# Exploring a nanobody interface with a DUF7674 protein

The target is a DUF7674 domain-containing protein from Enterobacterales. Its site is largely helical, mixing nonpolar side chains with polar and charged ones.

Target sequence: MNKRIQEYVEELASFSDEISAELSTSVEYWKPEYPPVILLFSQLGKAIVRSILNLDENNKRILFQYIEAGMISDNDELAVAVATGLVEALVTATDDNQYLWEIIEKELGEKSKEHALAWKDFGQ

Starting nanobody: QLQLVESGGGLVQAGGSMRLSCAASGSSDTYRMGWHRQAPGKQRELVAAILRFVIVYDDSVKGRFTISRDNTKNTVYLQMNSLKVEDTAVYYCARVSGVYTSEDYWGQGTQVTVSS

Structure prediction before any mutation:
């Protein structure tokens, strides 16, 4: 896992104990390797959904701007991981919960929302 | 143990400029630093935050305020230009936390008063 992606996920994990625990669990499971990047980002996206109601308004706004920064990153591997791993997991993890989806849709940045809605339209 | 010391506040005329500083010490982790403000009768609100890969501003200050970091001095700055009377508040430096239950990486605050 390249250094840019490691730094990104470590800072992402600082947004909640739930995200931090998910990262630690995945890293420990895959030792001495690192987790497959797309799988890890999917797991972190699911953890975001599990913790979303415990974040205050300011931290939700910052978290979703942080996700948007990953979506538009000049690092292609990071941008793909955020889009196909993390953002698609936000959609999938809320398939059966319209209330949580509405919270997430409201917070998504421009590129993140475009991707999420396109994924949702595929019925995935 | 993280300690935050704000400085730079005071009285300024509308249209003026002011720079706040936040010196952090005793911490191995100064990511997610930011500025908040609390006007009389209002709740504390985010003004700006600086993370490793993103800077966030409240819409009311975008274009007028700039947050920056000097990593060698472990210091975060808030440059405030084109100040308005509604910017009057106590400004707090804080580590921006995902869960505010640890409440407490706040500085003491510095008063900014903008007169017309």

Every structure and outcome here comes from prediction, with nothing measured experimentally. Numbering is sequential along each chain, without an antibody scheme.

Initially, the binder's CDR2 loop supplies most contacts, while its framework Asp58 forms a salt bridge with target Arg61. Each variant modifies the incumbent, the best binder so far.

## R52K

Problem: How does R52K change predicted binding?

Solution: It erodes it. Binder Arg52 in CDR2 has a backbone hydrogen bond with target Glu11, whereas the lysine variant cannot be placed reliably. Positive charge alone appears insufficient.

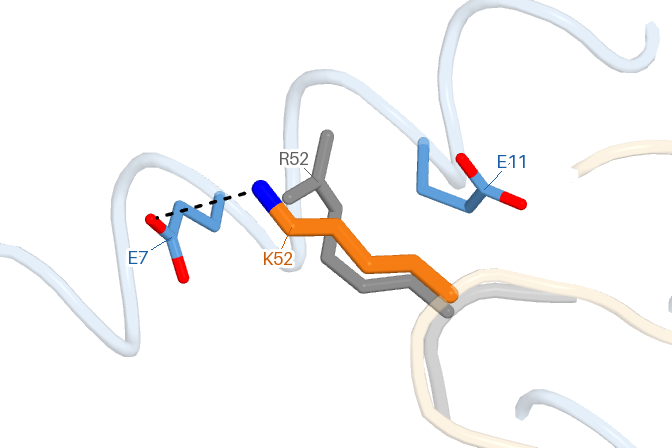
R52K near target Glu7 and Glu11, with the old side chain gray, the new orange and target residues blue. The close-ups each come from a single predicted structure, whose polar contacts are dashed; only those that persist from model to model count as bonds in the text.

## F53E

Problem: Weaker or stronger in prediction: the binder with F53E?

Solution: Weaker. Binder Phe53 in CDR2 rests against target Arg4, Glu7, Tyr8 and Tyr66. Glutamate leaves the pose uncertain, plausibly because it loses aromatic packing and brings negative charge near Glu7.

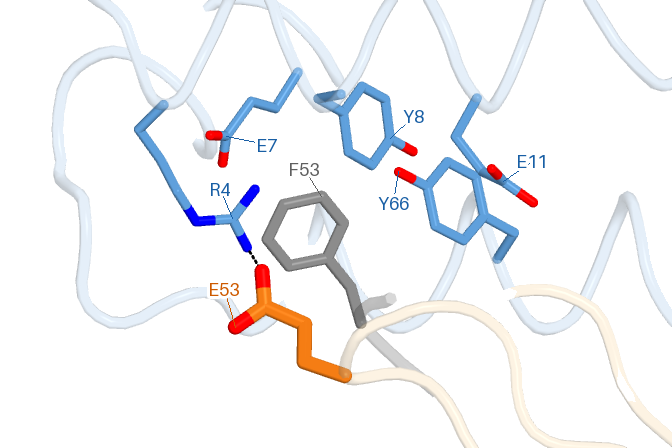
F53E beside target Arg4, Glu7, Tyr8 and Tyr66.

## R32Y/V54G/V99T

Problem: Would R32Y/V54G/V99T be worth keeping?

Solution: No, predicted binding declines. Originally, binder Arg32 touches target Ser14, binder Val54 meets target Gln65, Tyr66 and Ala69, and binder Val99 is peripheral. No dependable pose emerges, and no single replacement can be blamed.

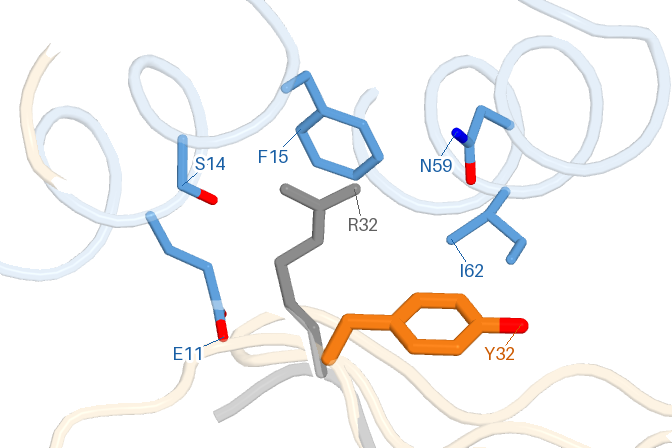
R32Y overlaid on the earlier pose, near target Glu11, Ser14 and Phe15.

## R32N

Problem: Does R32N retain, exceed or fall short of the incumbent's modelled binding?

Solution: It falls short, with no trustworthy placement. Short, polar asparagine may be unable to replace the contact this CDR1 arginine makes with target Ser14.

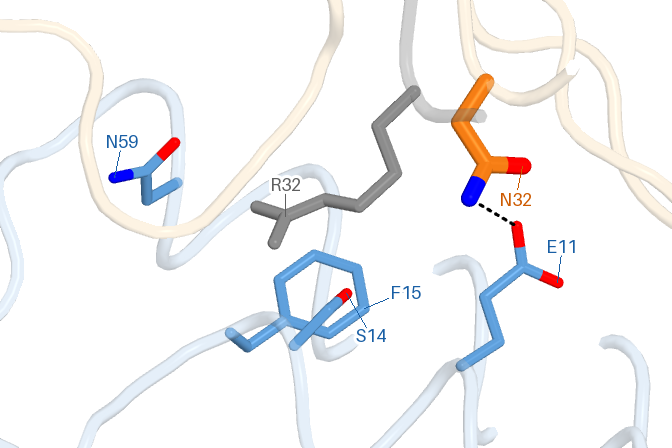
R32N near target Glu11, Ser14 and Phe15.

## R32M

Problem: Does R32M outperform the incumbent at predicted binding?

Solution: Yes, by far, and it becomes the incumbent. Methionine keeps the contact with target Ser14 and adds Glu11 and Phe15, while binder Phe53 gains target Leu78. A flexible, nonpolar chain probably suits the Phe15 ring better than arginine or asparagine does.

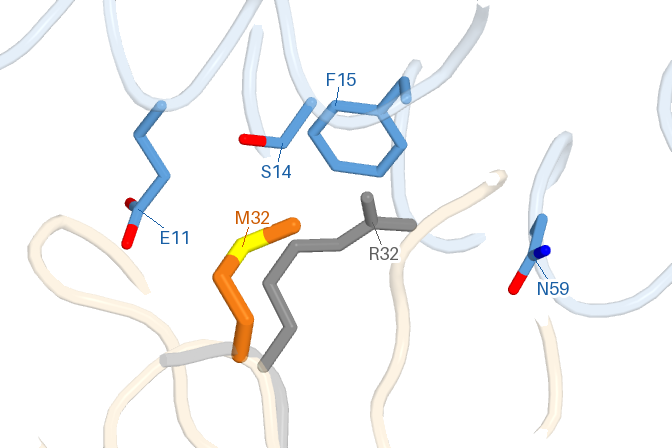
R32M near target Glu11, Ser14 and Phe15.

## R52H/F53Y/V56E

Problem: Explain briefly how R52H/F53Y/V56E changes computed binding.

Solution: It erodes it severely. These CDR2 positions previously engaged target residues including Glu11, Tyr66 and Gln65, respectively. The variant has no reliable pose, and the replacements' effects cannot be separated.

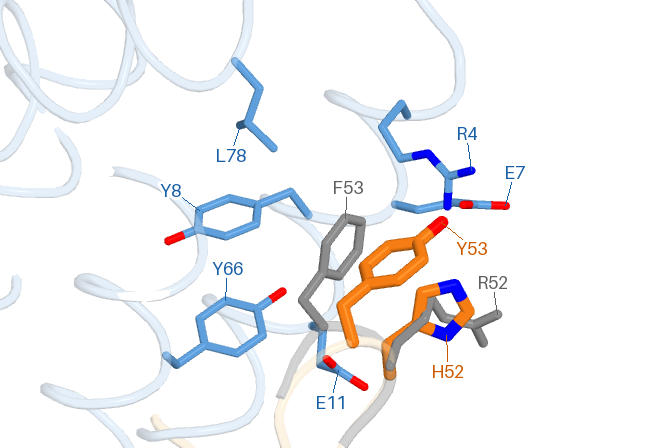
F53Y and R52H overlaid on the earlier pose, near target Tyr8, Glu11 and Tyr66.

## V56A

Problem: Is binding expected to be weaker or stronger with V56A?

Solution: Weaker. This CDR2 position switches from target Gln65 to Ile62. Binder Arg52 gains a salt bridge with target Glu11, but binder Ala49 and Val54 lose target Ile62 and Ala69, respectively. The lost packing seems to outweigh the bridge.

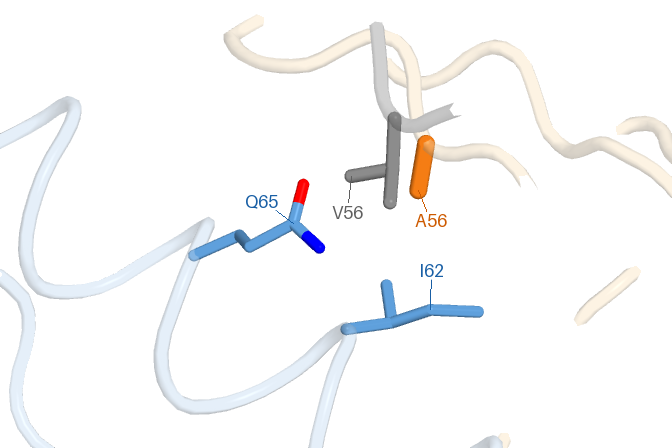
V56A beside target Ile62 and Gln65.

## G98V

Problem: If adopted, would G98V be worth keeping?

Solution: No, modelled binding declines. This CDR3 glycine skims target Ser14, Phe15 and Ser16, while valine only grazes Asn59. Such faint contacts explain little, though the loop may need glycine's flexibility.

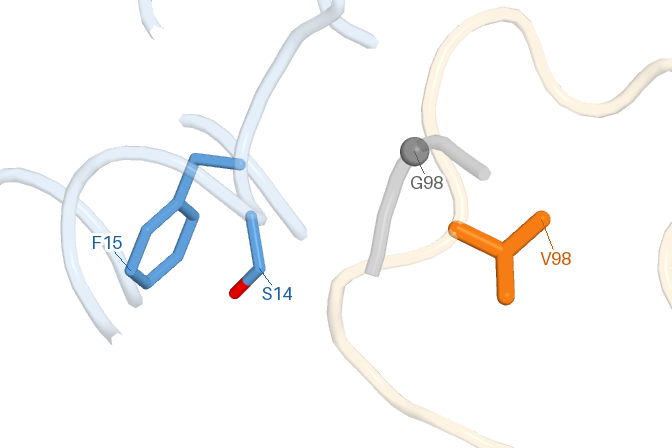
G98V near target Ser14 and Phe15.

## L51V/R52S/F53V

Problem: Determine whether L51V/R52S/F53V retains, exceeds or falls short of the incumbent's predicted binding.

Solution: It falls far short. The original CDR2 residues cover a target patch including Tyr8, Glu11, Phe15, Ile62 and Tyr66. Shrinking all three probably leaves it underfilled, and no convincing pose remains.

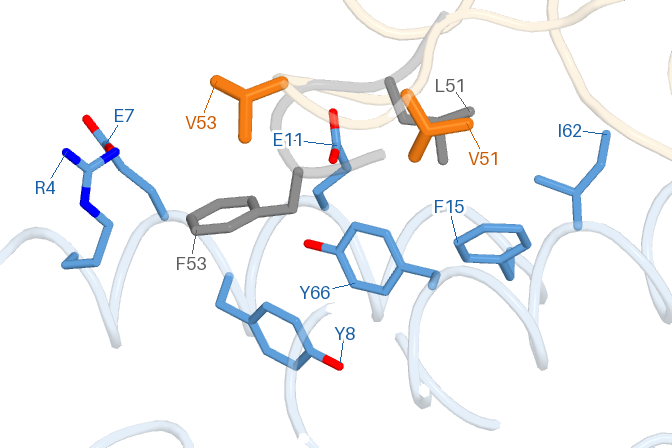
F53V and L51V overlaid on the earlier pose, near target Tyr8, Phe15, Ile62 and Tyr66.

## Y100F

Problem: Does Y100F outperform the incumbent at computed binding?

Solution: No, it greatly underperforms. Binder Tyr100 in CDR3 has no consistent contact. Phenylalanine brushes target Leu55, while binder Ala49 loses target Ile62. These small shifts do not explain so large a drop.

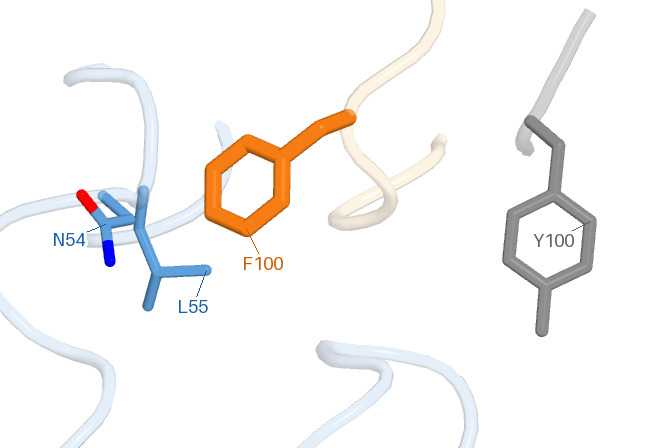
Y100F near target Asn54 and Leu55, with the old binder overlaid on the new pose.

## F53R

Problem: What does F53R do to predicted binding?

Solution: It erodes it sharply, leaving the pose unresolved. Although target Glu7 is nearby, arginine apparently cannot substitute for the ring's packing against target Tyr8, Tyr66 and Leu78.

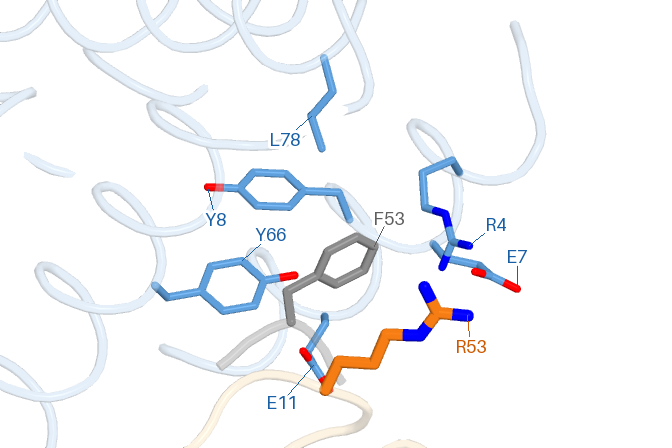
F53R overlaid on the earlier pose, near target Glu7, Tyr8, Tyr66 and Leu78.

## V99N

Problem: Weaker or stronger, as modelled: the binder with V99N?

Solution: Stronger, and V99N is carried forward. The CDR3 valine only grazes target Asp17, and asparagine has no lasting partner, so contacts do not explain the gain. A polar residue may better suit an exposed position.

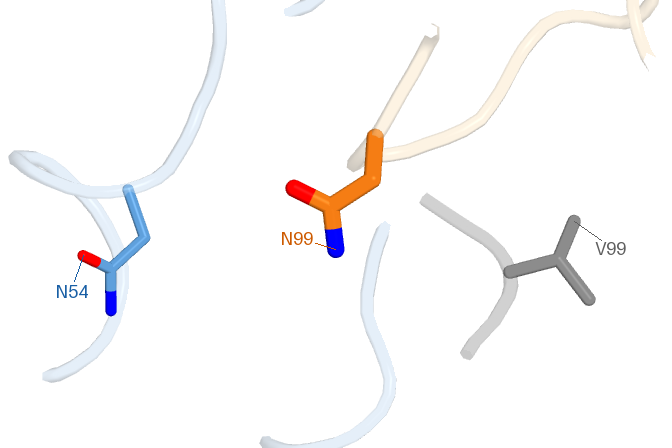
V99N near target Asn54, with the old binder overlaid on the new pose.

## S97G/Y100S/T101G

Problem: Would S97G/Y100S/T101G be worth adopting?

Solution: Yes, predicted binding improves, and all three join the incumbent. Binder Gly97 preserves serine's backbone hydrogen bond with target Asn59. Position 100 trades a faint contact with target Asp56 for a backbone-to-backbone hydrogen bond with Asn54, and previously unengaged position 101 brushes Asp56. Together, the smaller residues may let CDR3 settle closer.

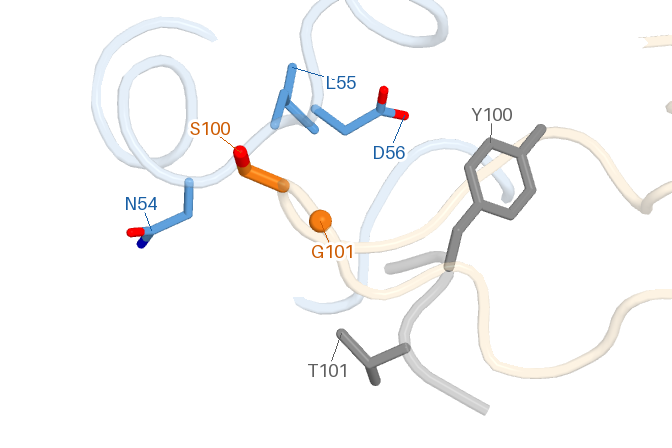
Y100S and T101G near target Asn54, Leu55 and Asp56, with the old binder overlaid on the new pose.

## R52H/F53W/N99K

Problem: Does R52H/F53W/N99K match, exceed or fall short of the incumbent's computed binding?

Solution: It falls far short. Binder His52 adds a hydrogen bond to target Glu11, but binder Trp53 loses target Tyr8, Leu78 and the backbone bond with Glu11. Position 99 leaves target Asn54 to skim Ser16 and Asp17, and binder Met32 loses target Ser14. Tryptophan may be too bulky, though its effect is not isolated.

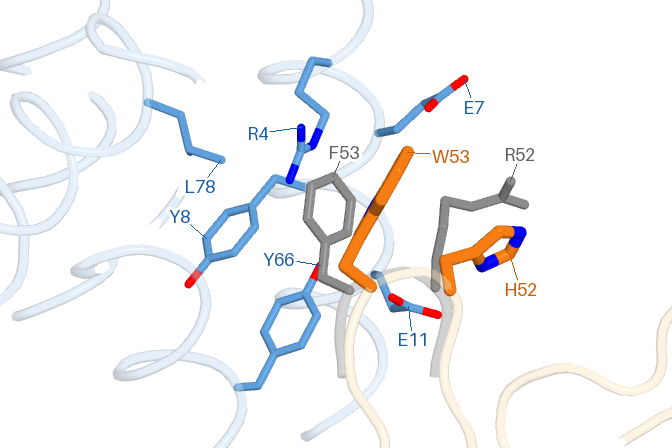
F53W and R52H near target Tyr8, Glu11, Tyr66 and Leu78.

## S100H

Problem: Is S100H predicted to bind better than the incumbent?

Solution: No, they perform alike, and serine stays. Histidine gives up the backbone bond with target Asn54 and lightly touches Asp17, suggesting that this bond is dispensable.

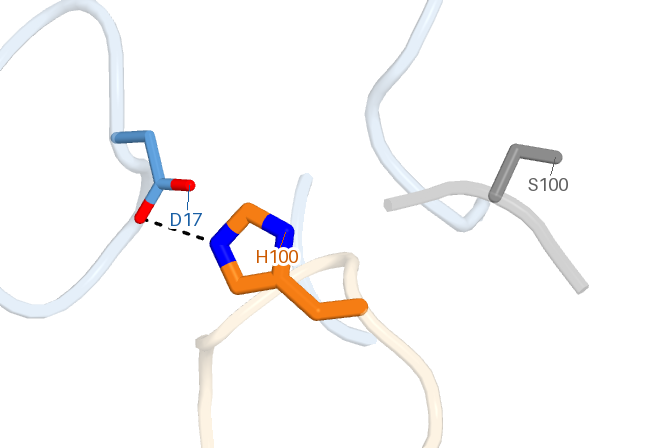
S100H near target Asp17, with the old binder overlaid on the new pose.

## Y31K/V56Y/S100D

Problem: How does Y31K/V56Y/S100D change modelled binding?

Solution: It erodes it greatly. Binder position 31 still grazes target Glu11, while binder Tyr56 keeps target Gln65 and adds packing and a hydrogen bond with Arg61. However, binder Asp100 loses the bond with target Asn54, and binder Phe53, Val54 and Val96 lose target Leu78, Ala69 and Phe15, respectively. The combination appears to disturb nonpolar packing across the site.

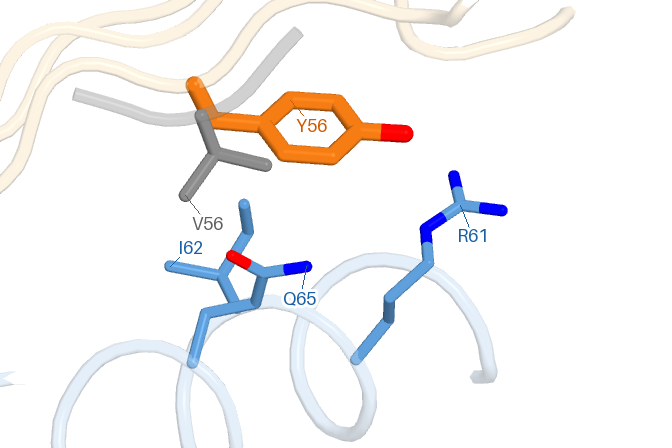
V56Y beside target Arg61, Ile62 and Gln65.

## F53V

Problem: Weaker or stronger in prediction: the binder with F53V?

Solution: Much weaker. Valine retains target Tyr8 and Tyr66 but loses Arg4, Glu7, Leu78 and the backbone bond with Glu11. Nonpolar character seems insufficient without the ring's reach.

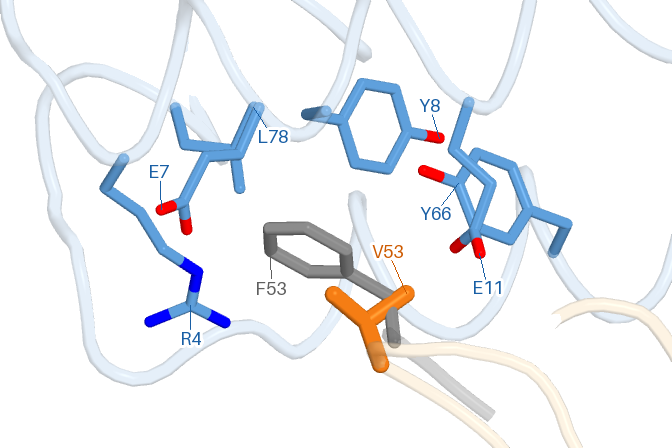
F53V near target Arg4, Tyr8, Tyr66 and Leu78.

## What the target wants

The best design carries R32M/S97G/V99N/Y100S/T101G and is predicted to bind far better than the start, with a confidently modelled interface.

Final sequence: QLQLVESGGGLVQAGGSMRLSCAASGSSDTYMMGWHRQAPGKQRELVAAILRFVIVYDDSVKGRFTISRDNTKNTVYLQMNSLKVEDTAVYYCARVGGNSGSEDYWGQGTQVTVSS

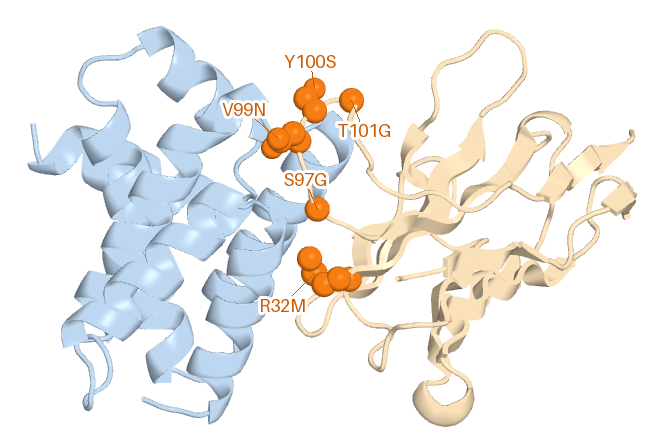
The final complex, with the target pale blue, the binder pale orange and changed side chains as orange spheres.

The predictions favor a nonpolar core: binder Met32, Leu51 and Val96 around target Phe15, and binder Phe53 against target Tyr8, Tyr66 and Leu78. Around it, the best binder keeps Arg52 at target Glu11, Val54 and Val56 along the target's Gln65 to Ala69 stretch, and Asp58 paired with target Arg61.

In CDR3, they favor glycines and small polar residues, with backbone hydrogen bonds to target Phe15, Asn54 and Asn59, although binder position 100 also tolerates histidine.

They disfavor charged or smaller residues at binder position 53, asparagine at 32, lysine at 52, alanine at 56 and valine at 98, as well as new polar contacts gained at the expense of existing packing.